A glutamate on a loop of the bacterial growth inhibitor PemK is the most distinctive residue of this site: the starting nanobody reaches it with all three CDRs.

Target sequence: MNRGELWTVSGGTDAQKPRPALIIQDDLFAASKSITLLPLTSQLTDAPLLRLTVEPGQLTGLERVSQIMVDKLTTVRRANVGQRMGRVDAKTMVAVEQSLAVFLGLGR

Starting nanobody: EVQLVESGGGLVQAGGSLGLSCSASGLDFSLSSVGWYRQAPGKQREFVARIYTDGSTYYADTVKGRFTISRDNAKNTVYLQMNSLKPEDTAVYYCSSPDEDFERYWGQGTLVTVSS

The predicted pose of the binder on its target:
């Protein structure tokens, strides 16, 4: 599991079914038993600071237009991370990092 | 309730052509990738073709150049045009797509038989 990859994740409080999630922790921590990630949704909302759109395609492995939920930063056990779907592009990662910094109050 | 319905299957001679369609209710194909899969007797289900929301396509090597996937979002329908059919293309053909909760749905399938 590497930063910027999309993986299926199960066992969340709001969902019993596997959902796509973006790995956000640095690769230095790739061996951790805890995985920090941002879940994705396909129930689209117009909230550009907190919802970043990701298109389906071969790179992402997504099959629906989806949004990264920047305000739902979550840590799960490695055992709850399922299969690799793909990855997001570098432009998307920059946007995610900038939105996270704003959301978390970093760089003030 | 989500339902996917395939149609257009039948018997066709080798070298012939056949068009399949997949219509959905309860699921908006304009927001979803749609895939065609097939299962021949005694074999595992295999991928055939996929069309993404931007109109880009991806084909299995065994059908590339002979099959064309397309979509009509106004009709909430996806098509598979099959040309230059071979006996090896004989299978039950399924369409599949996920909904807004990432739940994957399958149709009941349509049988395509290609005779020599």
């Amino acid at each position: 599991m590497n930063r910027g990859e999309l993986w299926t994740v199960s066992g969340g409080t709001d969902a019993q079914k596997p959902r796509p999630a973006l790995i956000i922790q640095d690769d230095l921590f790739a061996a951790s038993k805890s995985i920090t990630l941002l879940p994705l949704t396909s129930q689209l909302t117009d909230a550009p600071l907190l919802r970043l759109t990701v298109e389906p395609g071969q790179l992402t492995g997504l099959e629906r237009v989806s949004q990264i939920m920047v305000d739902k930063l979550t840590t799960v056990r490695r055992a709850n991370v399922g299969q690799r779907m793909g990855r997001v592009d570098a432009k998307t990662m920059v946007a995610v990092e900038q939105s996270l910094a704003v959301f978390l109050g970093l760089g003030r | 309730e989500v339902q996917l319905v395939e149609s257009g299957g039948g018997l066709v001679q080798a070298g012939g052509s056949l068009g399949l369609s997949c219509s959905a209710s309860g699921l908006d194909f304009s927001l979803s990738s749609v895939g065609w899969y097939r299962q021949a007797p005694g074999k595992q289900r295999e991928f055939v073709a996929r069309i993404y929301t931007d109109g880009s396509t991806y084909y299995a090597d065994t059908v590339k150049g002979r099959f064309t996937i397309s979509r009509d979002n106004a009709k909430n329908t996806v098509y598979l045009q099959m040309n230059s059919l071979k006996p090896e293309d004989t299978a039950v053909y399924y369409c599949s797509s996920p909904d807004e909760d990432f739940e994957r749905y399958w149709g009941q399938g349509t049988l395509v038989t290609v005779s020599s």

That glutamate is the target's Glu63. Numbering runs sequentially along each chain, not by an antibody scheme. Each step mutates the binder and is compared with the parent, the best design so far. Every structure, gain and loss here is computed, not measured.

## Step 1: Thr53

We mutate threonine 53 to aspartate in CDR2, where the threonine rests against target Pro56 and Val65. Model output for this mutation: impaired binding. Aspartate keeps that packing but puts a negative charge near target Glu55, so repulsion is the likely cost.

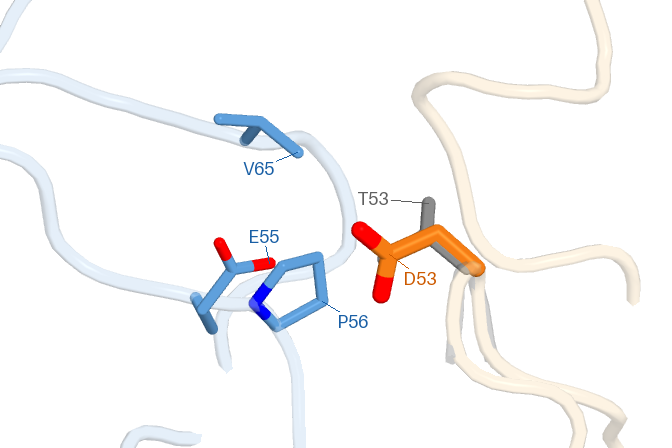
Threonine 53 to aspartate near target Glu55, Pro56 and Val65, with the old side chain gray, the new one orange and target residues blue. These views use one predicted model apiece and draw its polar contacts as dashes; the text follows the consensus of the predictions, so the two can differ.

## Step 2: Ser33 and Phe102

Next come serine 33 to tryptophan and phenylalanine 102 to tryptophan. Ser33, in CDR1, hydrogen-bonds to the backbone of target Glu63; Phe102, in CDR3, lies against target Pro20, Thr41 and Ser42. If both mutations are made, binding is likely to be far poorer. No reliable complex emerges, and either bulky indole could be crowding the interface.

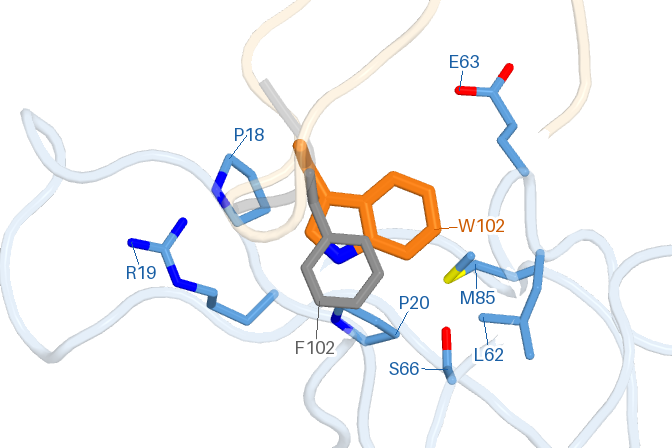
Phenylalanine 102 to tryptophan, with target Arg19, Pro20 and Ser66.

## Step 3: Ser32

Consider serine 32 to arginine. This CDR1 serine hydrogen-bonds to the target's Glu63 backbone and touches its Arg64. Probably, the mutation leaves the binder binding much less tightly. The model cannot place it with confidence, perhaps because a long cation fits poorly beside the target's own arginine.

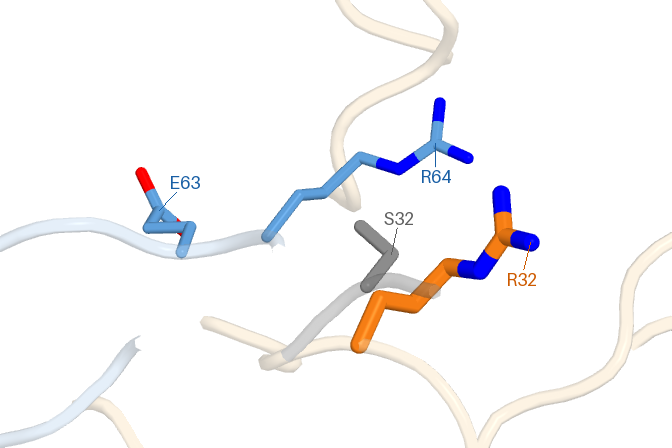
Serine 32 to arginine, with target Glu63 and Arg64.

## Step 4: Tyr52

Tyrosine 52 to phenylalanine removes the hydroxyl from a CDR2 ring lying along target Pro56, Gly57 and Gln58. The prediction: a worse binder. The ring keeps its neighbours, while binder Thr53 loses touch with target Val65. The hydroxyl seems useful, though these contacts do not show why.

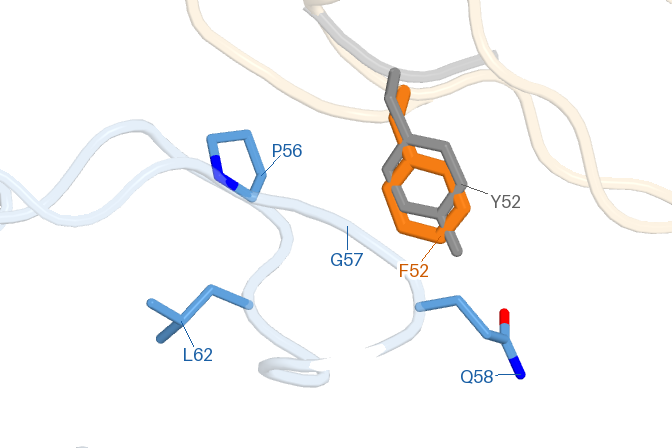
Tyrosine 52 to phenylalanine, with target Pro56, Gly57 and Gln58.

## Step 5: Arg50 and Tyr58

We pair arginine 50 to glutamine with tyrosine 58 to threonine, both in CDR2. Arg50 forms a salt bridge with target Glu63, and Tyr58 leans on target Gln58. Model output for the pair: severely impaired binding. The docking is uncertain; losing the charge, the ring or both could be responsible.

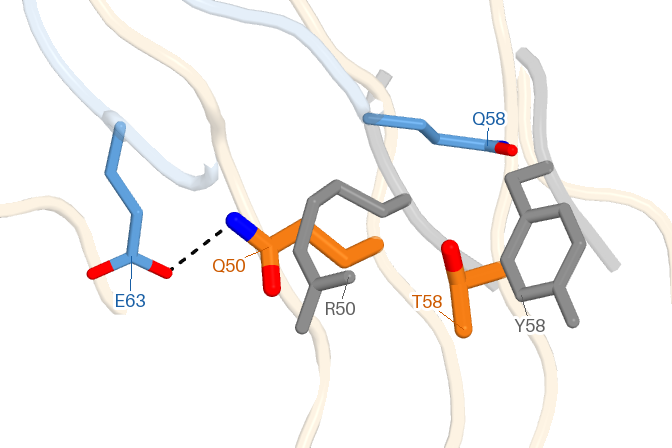
Arginine 50 to glutamine and tyrosine 58 to threonine, with target Gln58 and Glu63.

## Step 6: Tyr52 and Asp99

Now take tyrosine 52 to glutamate and aspartate 99 to tyrosine. Tyr52 covers the target's Pro56 loop, while Asp99, in CDR3, hydrogen-bonds through its backbone to target Arg64. With both mutations, binding is likely to be much poorer. No dependable pose appears. Glutamate may be a poor substitute for a flat ring, but Tyr99 could be equally to blame.

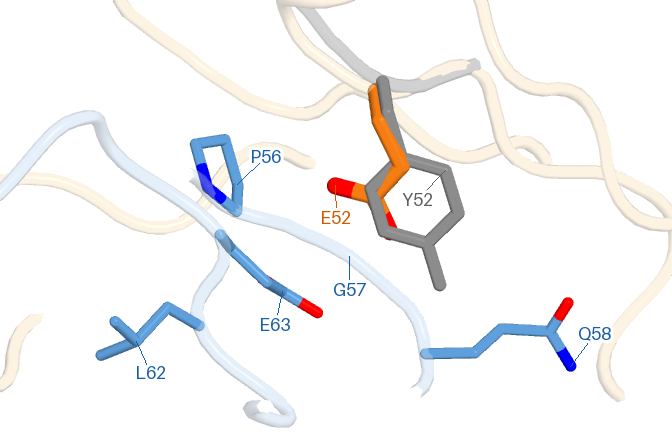
Tyrosine 52 to glutamate, laid onto the parent's pose, with target Pro56, Gly57, Gln58 and Glu63.

## Step 7: Phe102

Phenylalanine 102 to tyrosine adds a hydroxyl to the ring beside target Pro20, Thr41 and Ser42. Probably, this leaves the binder binding more tightly. Tyrosine keeps the packing, reaches target Arg64, and hydrogen-bonds to target Ser66 and the backbone of Thr41 and Ser42. Binder Glu100 also gains a backbone hydrogen bond to target Ser42. The hydroxyl apparently satisfies polar groups that phenylalanine cannot. This design becomes the parent.

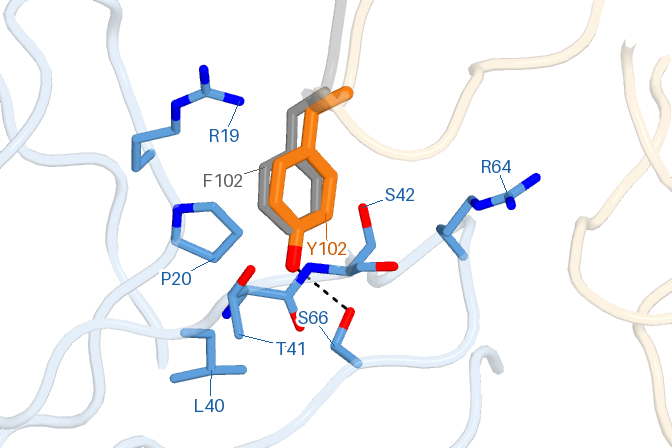
Phenylalanine 102 to tyrosine, with target Pro20, Thr41, Ser42 and Ser66.

## Step 8: Asp99

We mutate aspartate 99 to alanine. In this parent, the aspartate only grazes target Ser42 and Arg64. The expected result: a worse binder. Alanine makes similarly faint contact, but the network around it shifts. Binder Ser32 and Ser33 gain hydrogen bonds, while those from Ser32 to the target's Glu63 backbone and from binder Asp101 to target Gln43 disappear. Asp99 may act indirectly, by shaping its loop.

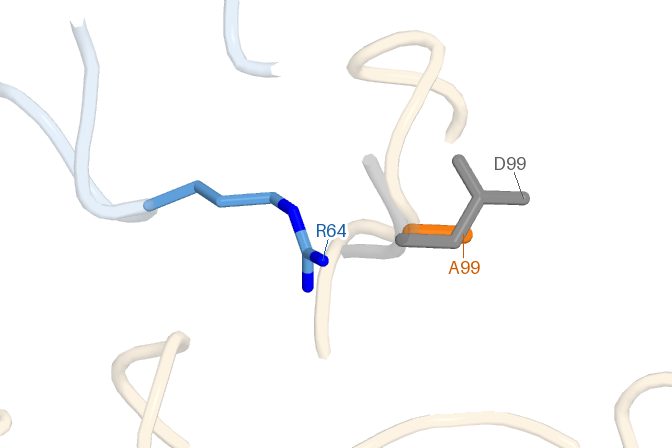
Aspartate 99 to alanine, with target Arg64.

## Step 9: Ser33 and Tyr102

Serine 33 to glutamate comes with tyrosine 102 to phenylalanine. Ser33 holds the target's Glu63 backbone, and Tyr102 bonds to target Thr41, Ser42 and Ser66. Model output for the pair: greatly impaired binding, with no trustworthy pose. Notice that this variant differs from the starting design only by Glu33. That points to the glutamate, plausibly too large and too negative beside target Glu63.

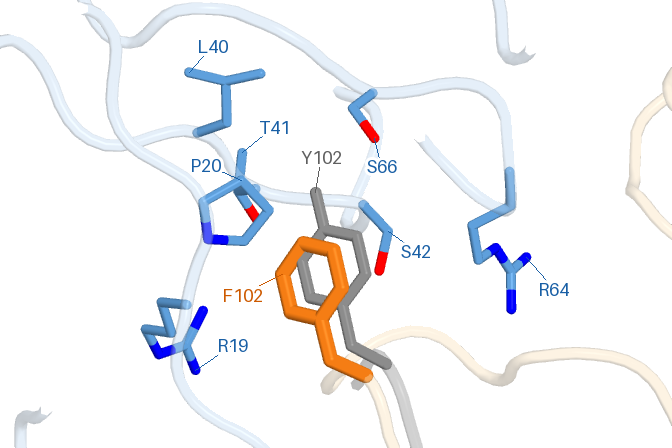
Tyrosine 102 to phenylalanine, with target Pro20, Thr41, Ser42 and Ser66.

## Step 10: Tyr58 and Glu100

We combine tyrosine 58 to alanine with glutamate 100 to tyrosine. Tyr58 touches target Gln58; Glu100, in CDR3, contacts target Ser42 and Gln43. If these mutations are made, binding is likely to be far poorer. The complex is too uncertain to interpret. Step 5 also removes the Tyr58 ring, but neither step isolates it.

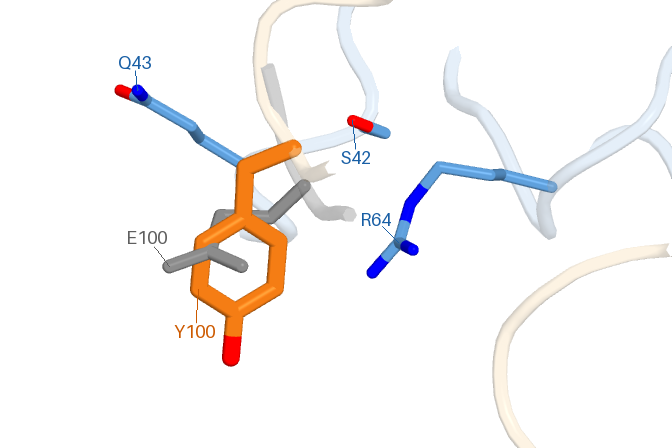
Glutamate 100 to tyrosine, with target Ser42, Gln43 and Arg64.

## Step 11: Pro98 and Asp99

Proline 98 to methionine and aspartate 99 to threonine alter adjacent CDR3 positions. Pro98 sits against target Glu63 and bonds through its backbone to target Arg64, which Asp99 merely brushes. Probably, the pair leaves the binder binding less tightly. Methionine adds packing against target Arg64 and threonine remains peripheral, but binder Leu31 loses its packing on target Val65. Given step 8, losing the aspartate may contribute.

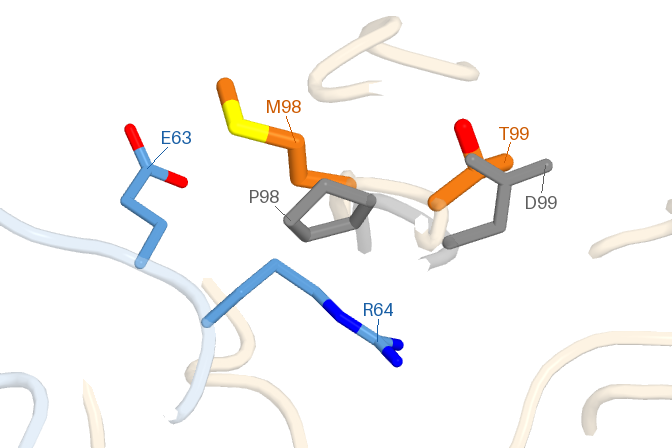
Proline 98 to methionine and aspartate 99 to threonine, with target Glu63 and Arg64.

## Step 12: Tyr52 and Tyr102

Take tyrosine 52 to leucine with tyrosine 102 to tryptophan. The first ring covers the target's Pro56 loop; the second bonds to target Thr41, Ser42 and Ser66. The prediction: a much worse binder. No convincing pose is found. Each replacement lacks a hydroxyl that earlier steps favor, so both may contribute.

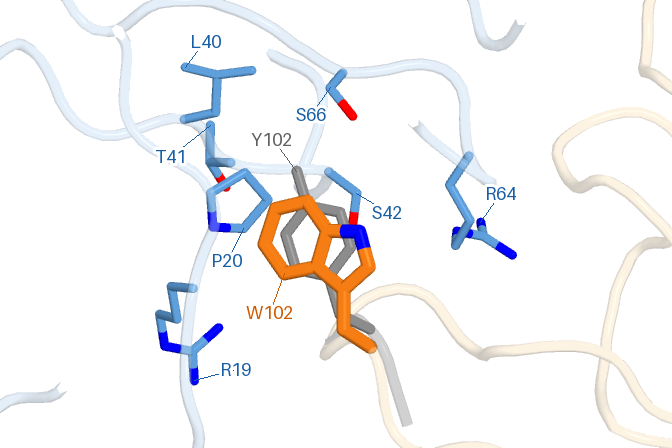
Tyrosine 102 to tryptophan, with target Pro20, Thr41, Ser42 and Ser66.

## Step 13: Asp99

Aspartate 99 to serine puts a small polar group where the acid skims target Ser42 and Arg64. Model output for this mutation: impaired binding. Serine only brushes target Arg64, and binder Ser32 and Asp101 lose the same hydrogen bonds as with alanine. Polarity alone seems insufficient; the charge or shape of aspartate may matter.

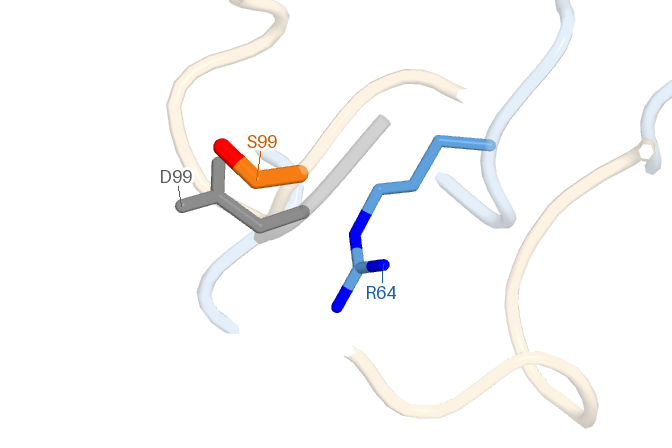
Aspartate 99 to serine, with target Arg64.

## Step 14: Leu31

We mutate leucine 31 to aspartate in CDR1. The leucine packs against target Val65, and their backbones are hydrogen-bonded. With this mutation, binding is likely to be much poorer. Aspartate loses both interactions and hardly reaches the target, although binder Arg50 gains packing on target Glu63. A carboxylate presumably suits this nonpolar patch badly.

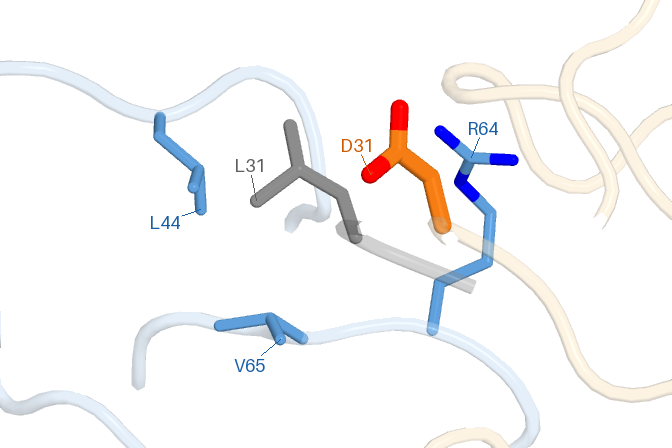
Leucine 31 to aspartate, with target Leu44, Arg64 and Val65.

## Step 15: Leu27 and Arg104

Leucine 27 to tyrosine accompanies arginine 104 to asparagine. Leu27, in CDR1, scarcely contacts target Arg64, whereas Arg104, in CDR3, forms a salt bridge with target Glu63. Probably, the pair leaves the binder binding far less tightly. Its placement is unreliable. Removing the salt bridge is a natural suspect, but Tyr27 cannot be excluded.

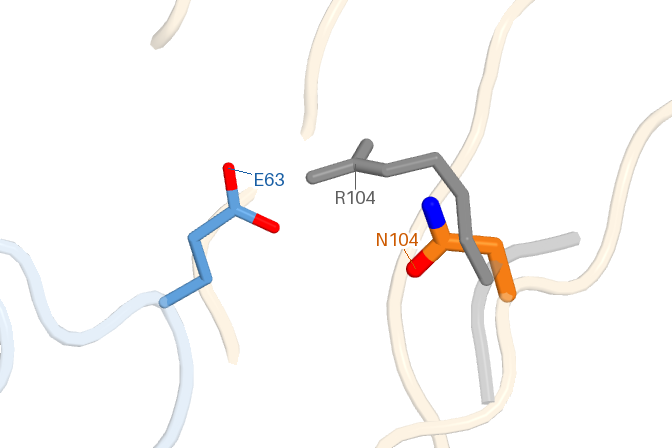
Arginine 104 to asparagine, with target Glu63.

## Step 16: Ser33 and Pro98

Serine 33 to aspartate and proline 98 to isoleucine replace residues that both lie against target Glu63. The expected result: a far worse binder. The model settles on no credible complex. As in step 9, an acid at position 33 may repel target Glu63, though isoleucine's share is unknown.

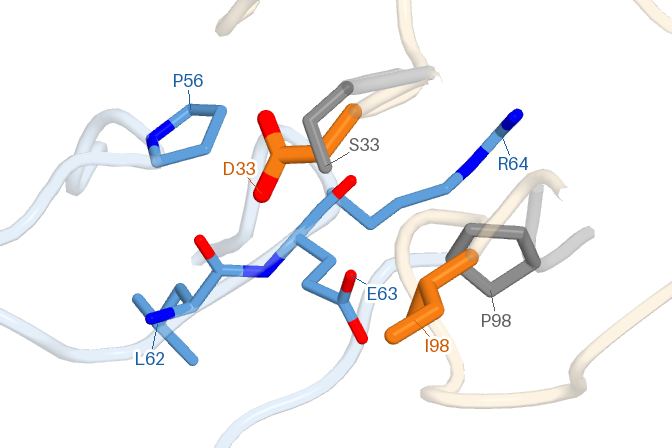
Serine 33 to aspartate and proline 98 to isoleucine, laid onto the parent's pose, with target Glu63 and Arg64.

## Step 17: Thr53 and Asp101

We make threonine 53 to histidine and aspartate 101 to tyrosine. In this parent, Thr53 hydrogen-bonds to target Glu55 and touches target Pro56; Asp101, in CDR3, hydrogen-bonds to target Gln43. Model output for the pair: improved binding.

Both rings keep these interactions and add packing, His53 against target Val65 and Tyr101 against target Gln43. Nearby contacts rearrange, with binder Ser32 switching its hydrogen bond from the target's Glu63 backbone to Arg64. Extra contact without sacrificing these polar partners may explain the gain, but we cannot divide the credit. Both mutations enter the parent.

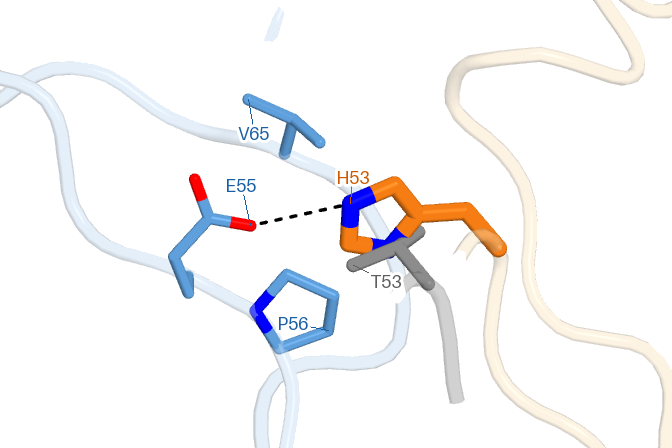
Threonine 53 to histidine, with target Glu55, Pro56 and Val65.

## Step 18: Pro98 and Glu103

Consider proline 98 to leucine with glutamate 103 to glutamine, both in CDR3. Pro98 now rests on target Glu63 and Arg64, and Glu103 forms a salt bridge with target Lys17. If both mutations are made, binding is likely to be better.

Leucine keeps the packing and regains the backbone hydrogen bond to target Arg64. Gln103 has no lasting target contact, while binder Tyr102 gains packing on target Arg19. CDR3 may seat better overall, though neither mutation is tested alone. Both are kept.

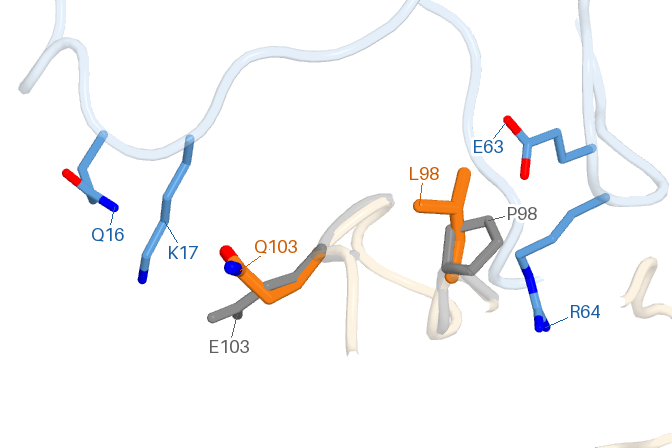
Proline 98 to leucine and glutamate 103 to glutamine, with target Lys17, Glu63 and Arg64.

## What PemK wants from a binder

The best design carries His53, Leu98, Tyr101, Tyr102 and Gln103. Its interface is modelled with confidence, and it is predicted to bind far better than the start.

Final nanobody: EVQLVESGGGLVQAGGSLGLSCSASGLDFSLSSVGWYRQAPGKQREFVARIYHDGSTYYADTVKGRFTISRDNAKNTVYLQMNSLKPEDTAVYYCSSLDEYYQRYWGQGTLVTVSS

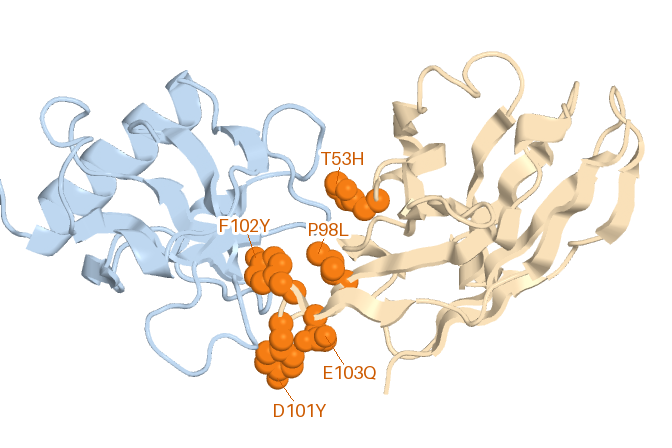
The final complex, with the target pale blue, the binder pale orange and side chains that differ from the start as orange spheres.

The predictions favor a binder that follows the target backbone from Glu63 to Val65, using hydrophobic Leu31 and small, neutral Ser32 and Ser33. Binder Arg50 and Arg104 pair with target Glu63, although neither is tested alone.

In CDR3, the clearest preference is Tyr102, whose ring packs near target Pro20 while it hydrogen-bonds to target Thr41, Ser42 and Ser66. Aspartate is favored at 99 despite little direct contact. In CDR2, the predictions favor Tyr52 along the target's Pro56 loop. His53, Leu98 and Tyr101 combine packing with hydrogen bonds, but have support only from paired mutations. The salt bridge to target Lys17 appears dispensable.

The predictions argue against acids at binder positions 31, 33 and 53, arginine at 32, and removing the hydroxyl from Tyr52 or Tyr102.